Changing an antibody Fv against a Desulfovibrionaceae amino acid-binding protein

The target is an amino acid-binding protein from Desulfovibrionaceae, possibly a single domain of it: MFDRNVTKVVQDCILDSGIQAKVVAEKINKPYSTLMREINPFDASAKLGAETLLEIMKVTDDIRPLQFMAMEMGYDLDTGTA

The starting Fv, numbered sequentially along each chain, is: VH: QVQLVQSGAEVKKPGSSVKVSCKASGGNLDNLIISWVRQAPGQGLEWMGWIRTSTGNTNYAQKFQGRVIITADESSNTAYMELNSLKSEDTAVYYCAKLPTDIKLVPPGSTYFDPPIWGQGTMVTVSS VL: DIVLTQTPLSLPVSLGDQASISCRSSQSLVSYYGNTYIHWYLQKPGQSPKLLIYKTSNRASGVPDRFSGSGSGTDFTLKISRVEAEDLGVYFCSQSSGNRRWTFGAGTKLELK

The two are predicted to dock like this:
Amino acid sequence: MFDRNVTKVVQDCILDSGIQAKVVAEKINKPYSTLMREINPFDASAKLGAETLLEIMKVTDDIRPLQFMAMEMGYDLDTGTA
Amino acid sequence: QVQLVQSGAEVKKPGSSVKVSCKASGGNLDNLIISWVRQAPGQGLEWMGWIRTSTGNTNYAQKFQGRVIITADESSNTAYMELNSLKSEDTAVYYCAKLPTDIKLVPPGSTYFDPPIWGQGTMVTVSS
Amino acid sequence: DIVLTQTPLSLPVSLGDQASISCRSSQSLVSYYGNTYIHWYLQKPGQSPKLLIYKTSNRASGVPDRFSGSGSGTDFTLKISRVEAEDLGVYFCSQSSGNRRWTFGAGTKLELK
Repeated sequence: MFDRNVTKVVQDCILDSGIQAKVVAEKINKPYSTLMREINPFDASAKLGAETLLEIMKVTDDIRPLQFMAMEMGYDLDTGTA
Repeated sequence: QVQLVQSGAEVKKPGSSVKVSCKASGGNLDNLIISWVRQAPGQGLEWMGWIRTSTGNTNYAQKFQGRVIITADESSNTAYMELNSLKSEDTAVYYCAKLPTDIKLVPPGSTYFDPPIWGQGTMVTVSS
Repeated sequence: DIVLTQTPLSLPVSLGDQASISCRSSQSLVSYYGNTYIHWYLQKPGQSPKLLIYKTSNRASGVPDRFSGSGSGTDFTLKISRVEAEDLGVYFCSQSSGNRRWTFGAGTKLELK
């Protein structure tokens, strides 16, 4: 990857969750259109907040954004063997 | 060490439902990920979904979305998988498995051995 | 989801033979989310799968050194240097990531000629 972008990872959490994005938006109490703009990694005007990132990880039970951040800090987040 | 013991074999008719239980022993179902995997006779393994027992959050494979319900009851240390609208192709052995939940921040290149723990399997036969 | 393709699906051998099983993933397992890995299982008739190789090349506890795993990117291999009777059964590759969605290869049956 030329540019690493945690927002893209968060977008993938929703896309890969098996949960409709509209349902995720409802669960985190955020308007659907606002959520879709905030998780668009190419929308420079919309910013994904840290609390929204956390809520998305909780709803999807997907820790890939945390893995991404760990790797950017020089660590590996070991999720075990499956 | 946690062990997973599943309910006994079942014979079902098409159109009915089955609910397979998966009981933890030697530990409890506090904040585990329990995954369900099935295997048709002579076929490969097919992931169905998981539940996080502490929250009730579930994630289902697309193939089973709408037909499978995975639940957990911490008071009885038992997880359940219910499959509705059974068809003959649902004939399979159904396994529960405890996935690793110990997440560790480690130096790059570290290897940690934390394998899944599998139940013994439950044969479900669907015949007309 | 990541699709894992195993070859061959059946591998007839004589005891003492070398055996090699391939697992190919539909996407690279080195991703910008972090590393994900191939694991290998052996399943004997009437039993649950048992882990053999974790994280591409590490032998699980109690697994003999005649088993080895290798690979990178999309291509992964399990090798058995000298097949013994207790090695017969079905071998599966698997992968999972931070969303715990679990995928398996179709399996390779290691059987006597």

All structures and binding changes here are computed predictions, not measurements.

The first variant pairs heavy P100->S with heavy Y112->F, both in CDR-H3. The proline rests on target G80 and T81, while the tyrosine only grazes target D78. The pair yields a binder predicted to grip the target more firmly, and becomes the parent sequence. Heavy S100 keeps the G80 contact, while heavy F112 lies along target D78, T79 and G80 and hydrogen-bonds to D78 through its backbone. Heavy D102 and T111 gain hydrogen bonds to this stretch too. The loop probably fits better, though neither change can be credited alone.

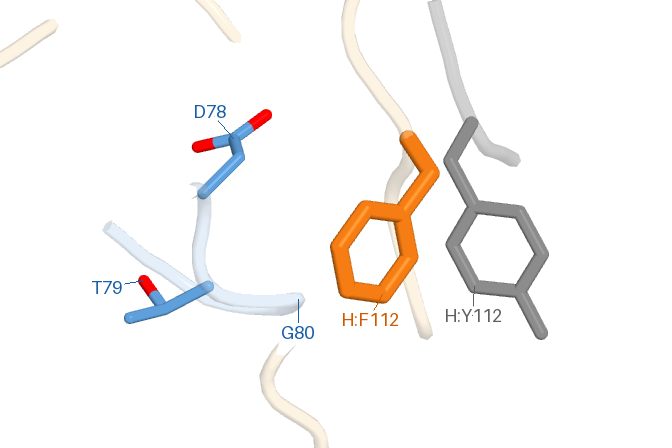
Heavy Y112->F beside target D78, T79 and G80, with the old side chain gray, the new one orange and the target blue. Each close-up shows one of several predicted models, with close polar atoms joined by dashes; only those that persist from model to model count as bonds in the text.

Light Y32->K replaces a CDR-L1 ring that leans on target R4 and F68. On this prediction, binding would be essentially no different, and the parent stays. The lysine touches target D3 instead, suggesting that the ring is dispensable or that the new contact compensates.

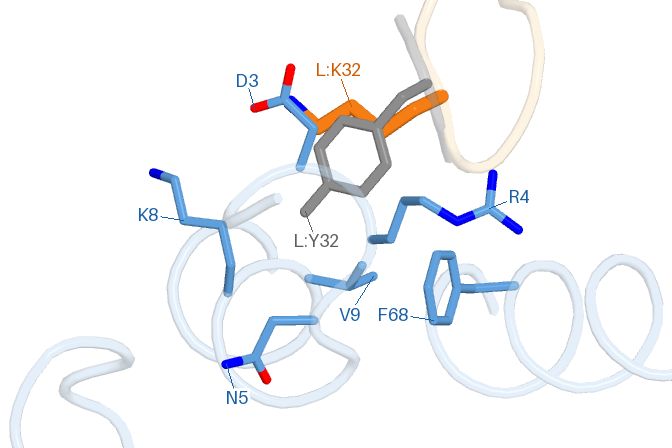
Light Y32->K near target D3, R4 and F68.

Heavy V106->Y alters a CDR-H3 residue that pairs backbones with target D76 and sits against D76 and D78. As far as predicted binding goes, it is detrimental and is dropped. The backbone bond and D78 contact survive, but the packing on D76 goes, as do the hydrogen bonds from heavy D102 and T111. Compact, branched valine may suit this strand pairing better than a bulky side chain.

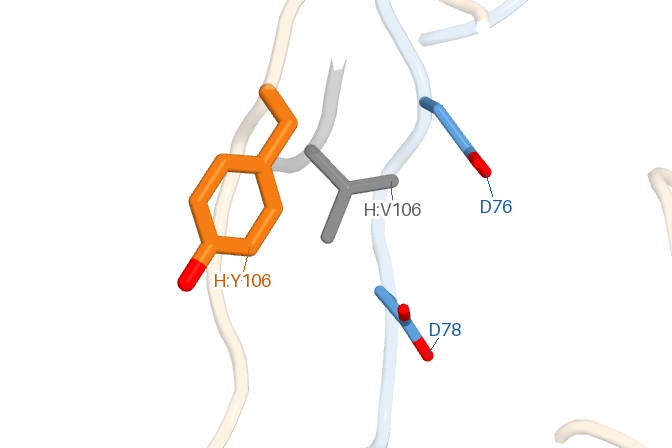
Heavy V106->Y with target D76 and D78.

Heavy V106->R changes the same valine, alongside light Y32->Q at the ring touching target R4 and F68. In the model, the pair seems unfavorable to binding and is set aside. The glutamine retains only F68. The arginine keeps the backbone bond but forms no salt bridge with either target aspartate, and heavy T111 again lets go of D78. This fits a preference for valine, although the glutamine may contribute.

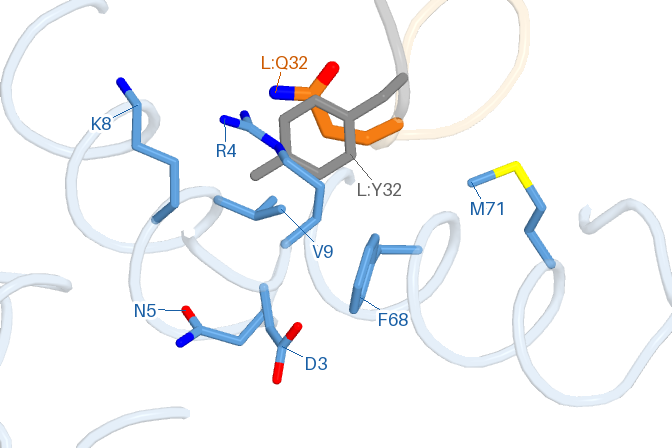
Light Y32->Q near target R4 and F68.

Heavy N59->D alters a CDR-H2 hydrogen-bond partner of the target S17 backbone, while light G98->V replaces a CDR-L3 glycine skimming target D61, D62 and R64. One would expect this variant to bind far more weakly, so the parent stands. The model cannot place it reliably. Aspartate lacks asparagine's donor group and valine needs more room than glycine, so either could be responsible.

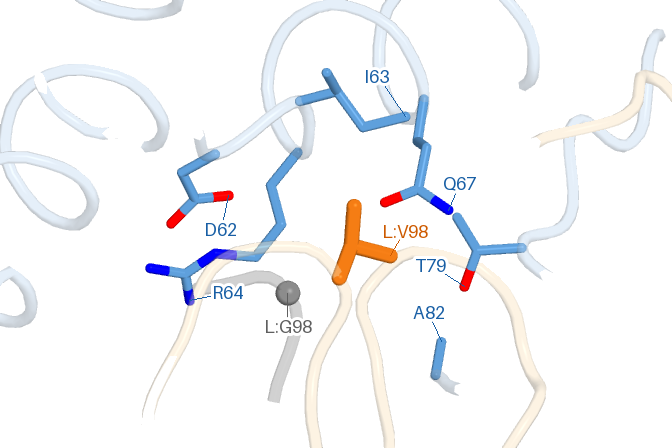
Light G98->V laid onto the parent's pose, near target D62, I63 and R64.

Heavy N57->L comes with light K55->P. The CDR-H2 asparagine hydrogen-bonds to the target K58 backbone, and the CDR-L2 lysine forms a salt bridge with target D78 and a hydrogen bond to the T79 backbone. The bottom line is poorer predicted binding, and neither is kept. The leucine settles against target T60 and D61, but the proline makes no lasting contact. Losing the salt bridge is a plausible, untested cause.

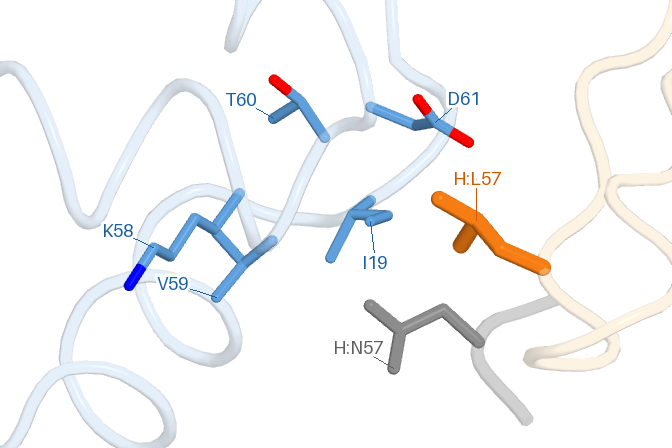
Heavy N57->L near target K58, T60 and D61.

Heavy L105->F changes a CDR-H3 side chain lying on target Y75 and L77. It yields a binder modelled to hold the target more firmly, and joins the parent sequence. The partners are unchanged, so contacts alone do not explain the gain. The broader ring may cover this hydrophobic patch more fully.

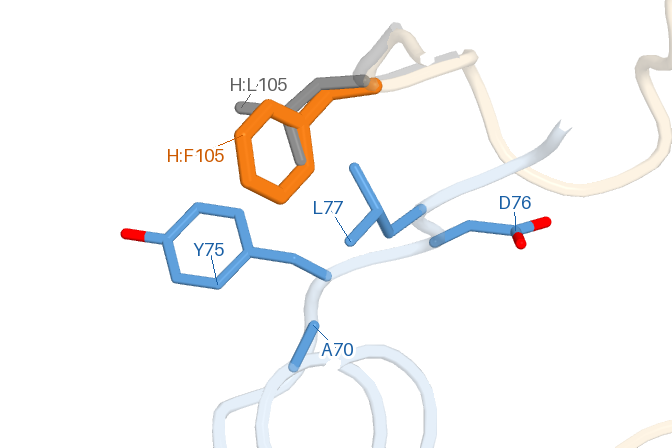
Heavy L105->F with target A70, Y75 and L77.

Heavy I103->L and heavy K104->R are CDR-H3 neighbors. The isoleucine nestles against target I63 and L77, and the lysine pairs backbones with target D78. On this prediction, the changes would make binding much weaker, and both are discarded. The arginine preserves the pairing, but the leucine trades L77 for T79, and heavy S100 and D102 lose target G80. Even these conservative swaps appear to unsettle the loop.

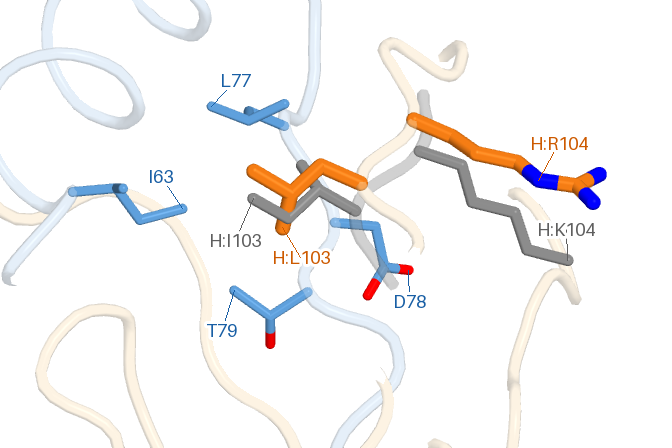
Heavy I103->L and K104->R with target I63, L77, D78 and T79.

Heavy I103->L returns with heavy F112->S, replacing the ring along target D78 to G80. For predicted binding, the combination is severely detrimental and goes no further. The serine hydrogen-bonds to D78 but loses the ring's packing, and the leucine again leaves L77 for T79. The repetition suggests that isoleucine's branching matters, though the leucine is never tested alone.

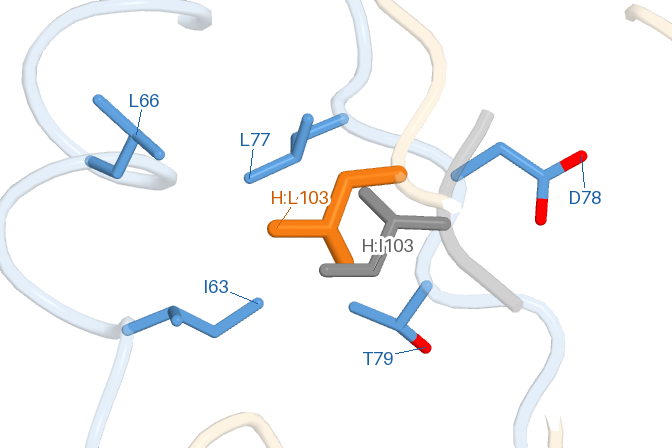
Heavy I103->L among target I63, L77 and T79.

Light N99->R replaces a CDR-L3 residue that hydrogen-bonds to the target D16 backbone and touches target D62. It seems highly unfavorable to computed binding and is rejected. No dependable pose emerges. Despite the acidic surroundings, arginine may be too long for a spot that suits a short amide.

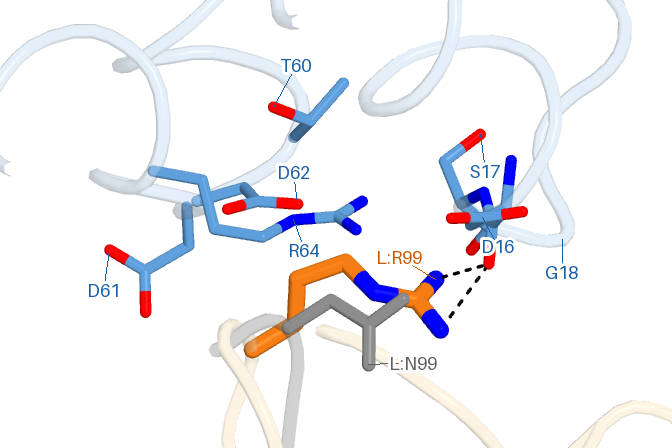
Light N99->R near target D16, D61 and D62.

Heavy F105->R replaces the ring on target Y75 and L77, while light T36->F alters a CDR-L1 residue brushing target A82. One would expect far weaker binding, and the parent is retained. The pose shifts, the arginine keeps only Y75, and the new phenylalanine finds no stable partner. A charge probably suits the hydrophobic patch poorly, though the light change may share the blame.

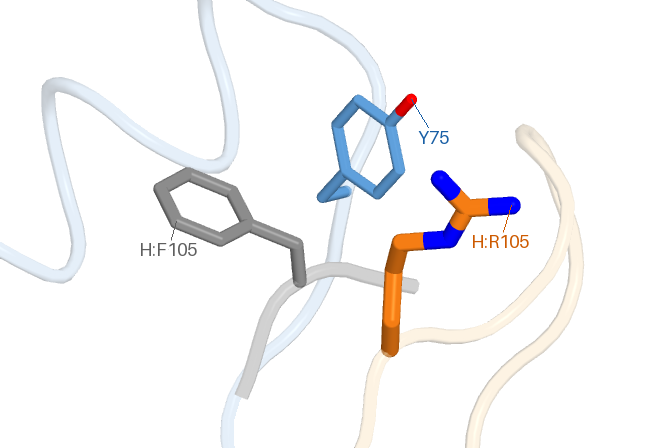
Heavy F105->R by target Y75, with the old binder laid onto the new pose.

Heavy L99->S, in CDR-H3, accompanies light G98->E. The leucine just reaches target T81, and the glycine skims target D61 and D62. The upshot is much poorer predicted binding, so neither is adopted. The serine still grazes T81, but heavy F113 loses target G80 and T81, and the glutamate lands near target D16. Charge repulsion may contribute, though the valine variant hints that any added bulk is awkward here.

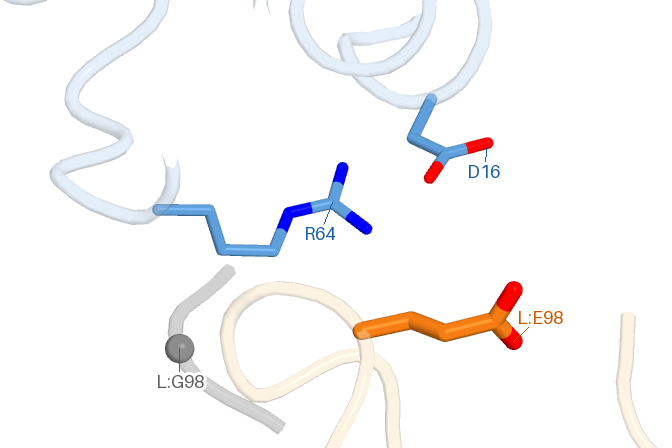
Light G98->E near target D16 and R64, with the old binder laid onto the new pose.

Heavy K104->E alters the backbone partner of target D78, and light Y37->R replaces a CDR-L1 ring resting on target A82. Together they yield a binder predicted to grip far less firmly, leaving the parent in place. With no trustworthy pose, the cause is uncertain. Glutamate could repel D78, or the ring could be missed.

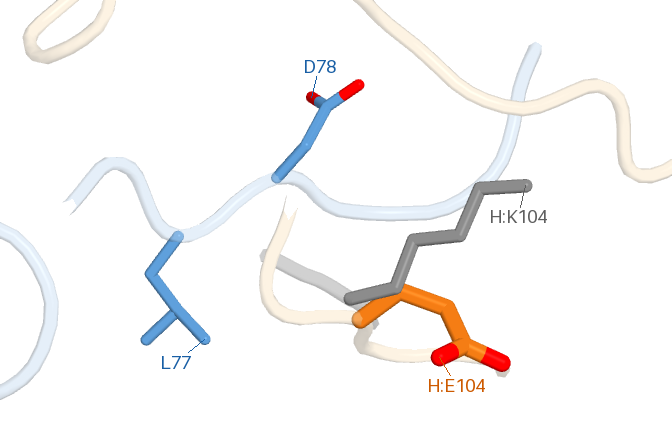
Heavy K104->E beside target L77 and D78.

Heavy R52->A removes a CDR-H2 arginine that lies against target D61 in a salt bridge, while light Y37->F trims the hydroxyl from the ring on target A82. On this prediction, binding would be much weaker, and both are left behind. Again the placement is unreliable. The lost salt bridge is an obvious suspect, but both poorly placed variants that alter light Y37 also lack its hydroxyl.

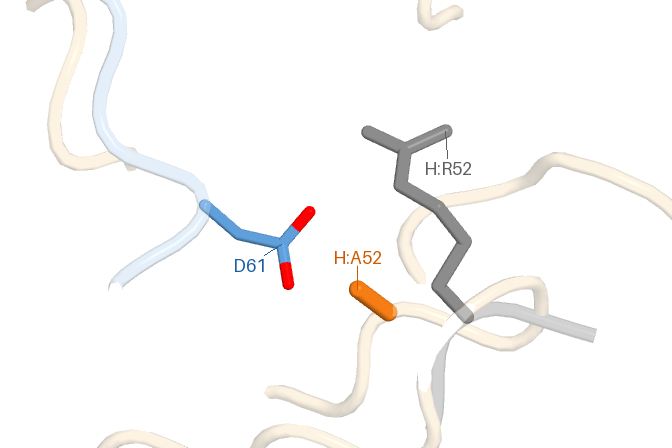
Heavy R52->A beside target D61.

Heavy N57->V replaces the asparagine bonded to the target K58 backbone, and heavy D102->E lengthens the CDR-H3 backbone partner of target G80. As far as modelled binding goes, the pair is beneficial and is carried forward. The valine only brushes target K58, V59 and D61, the glutamate keeps the backbone bond, and light R100 now packs against D61. These contacts do not clearly explain the gain, but the asparagine's hydrogen bond appears expendable.

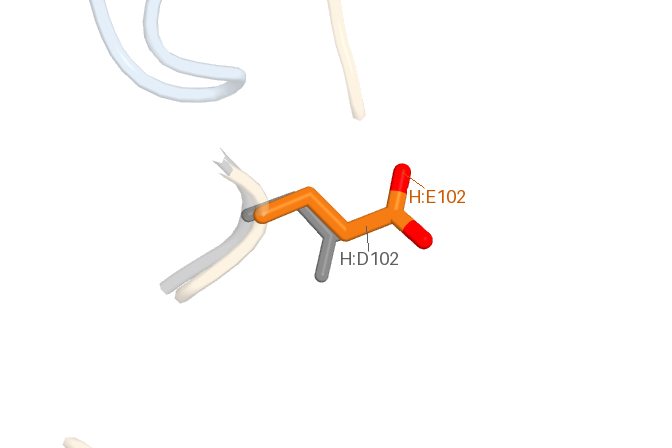
Heavy D102->E, with no target residue close enough to be drawn.

The best design carries heavy N57->V, P100->S, D102->E, L105->F and Y112->F. It has a confidently modelled interface and is predicted to bind far better than the start: VH: QVQLVQSGAEVKKPGSSVKVSCKASGGNLDNLIISWVRQAPGQGLEWMGWIRTSTGVTNYAQKFQGRVIITADESSNTAYMELNSLKSEDTAVYYCAKLSTEIKFVPPGSTFFDPPIWGQGTMVTVSS VL: DIVLTQTPLSLPVSLGDQASISCRSSQSLVSYYGNTYIHWYLQKPGQSPKLLIYKTSNRASGVPDRFSGSGSGTDFTLKISRVEAEDLGVYFCSQSSGNRRWTFGAGTKLELK

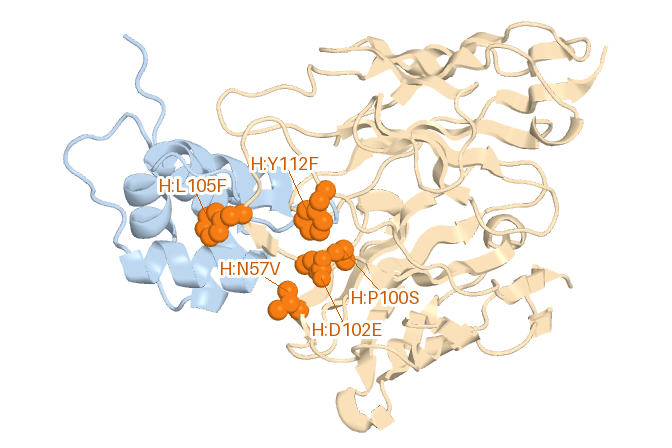
The final complex, with the target pale blue, the binder pale orange and the changed side chains as orange spheres.

The predictions favor a CDR-H3 that follows target D76 to G80, making backbone bonds through heavy 102, 104, 106, 112 and 114. They favor isoleucine at heavy 103 against target I63 and L77, phenylalanine at heavy 105 on Y75 and L77, valine at heavy 106, and phenylalanine at heavy 112. Around this core, the favored design meets target D61 with heavy R52 and light R100, target D78 with light K55, and target A82 with light Y37. Short amides at heavy 59 and light 99 bond to the backbone of target S17 and D16.

The predictions argue against bulk at heavy 106 and arginine at light 99. Less certainly, since these changes come in pairs, they discourage replacing light G98, reshaping heavy I103, charging heavy 105, putting acids near the target's aspartates, and removing the salt bridges.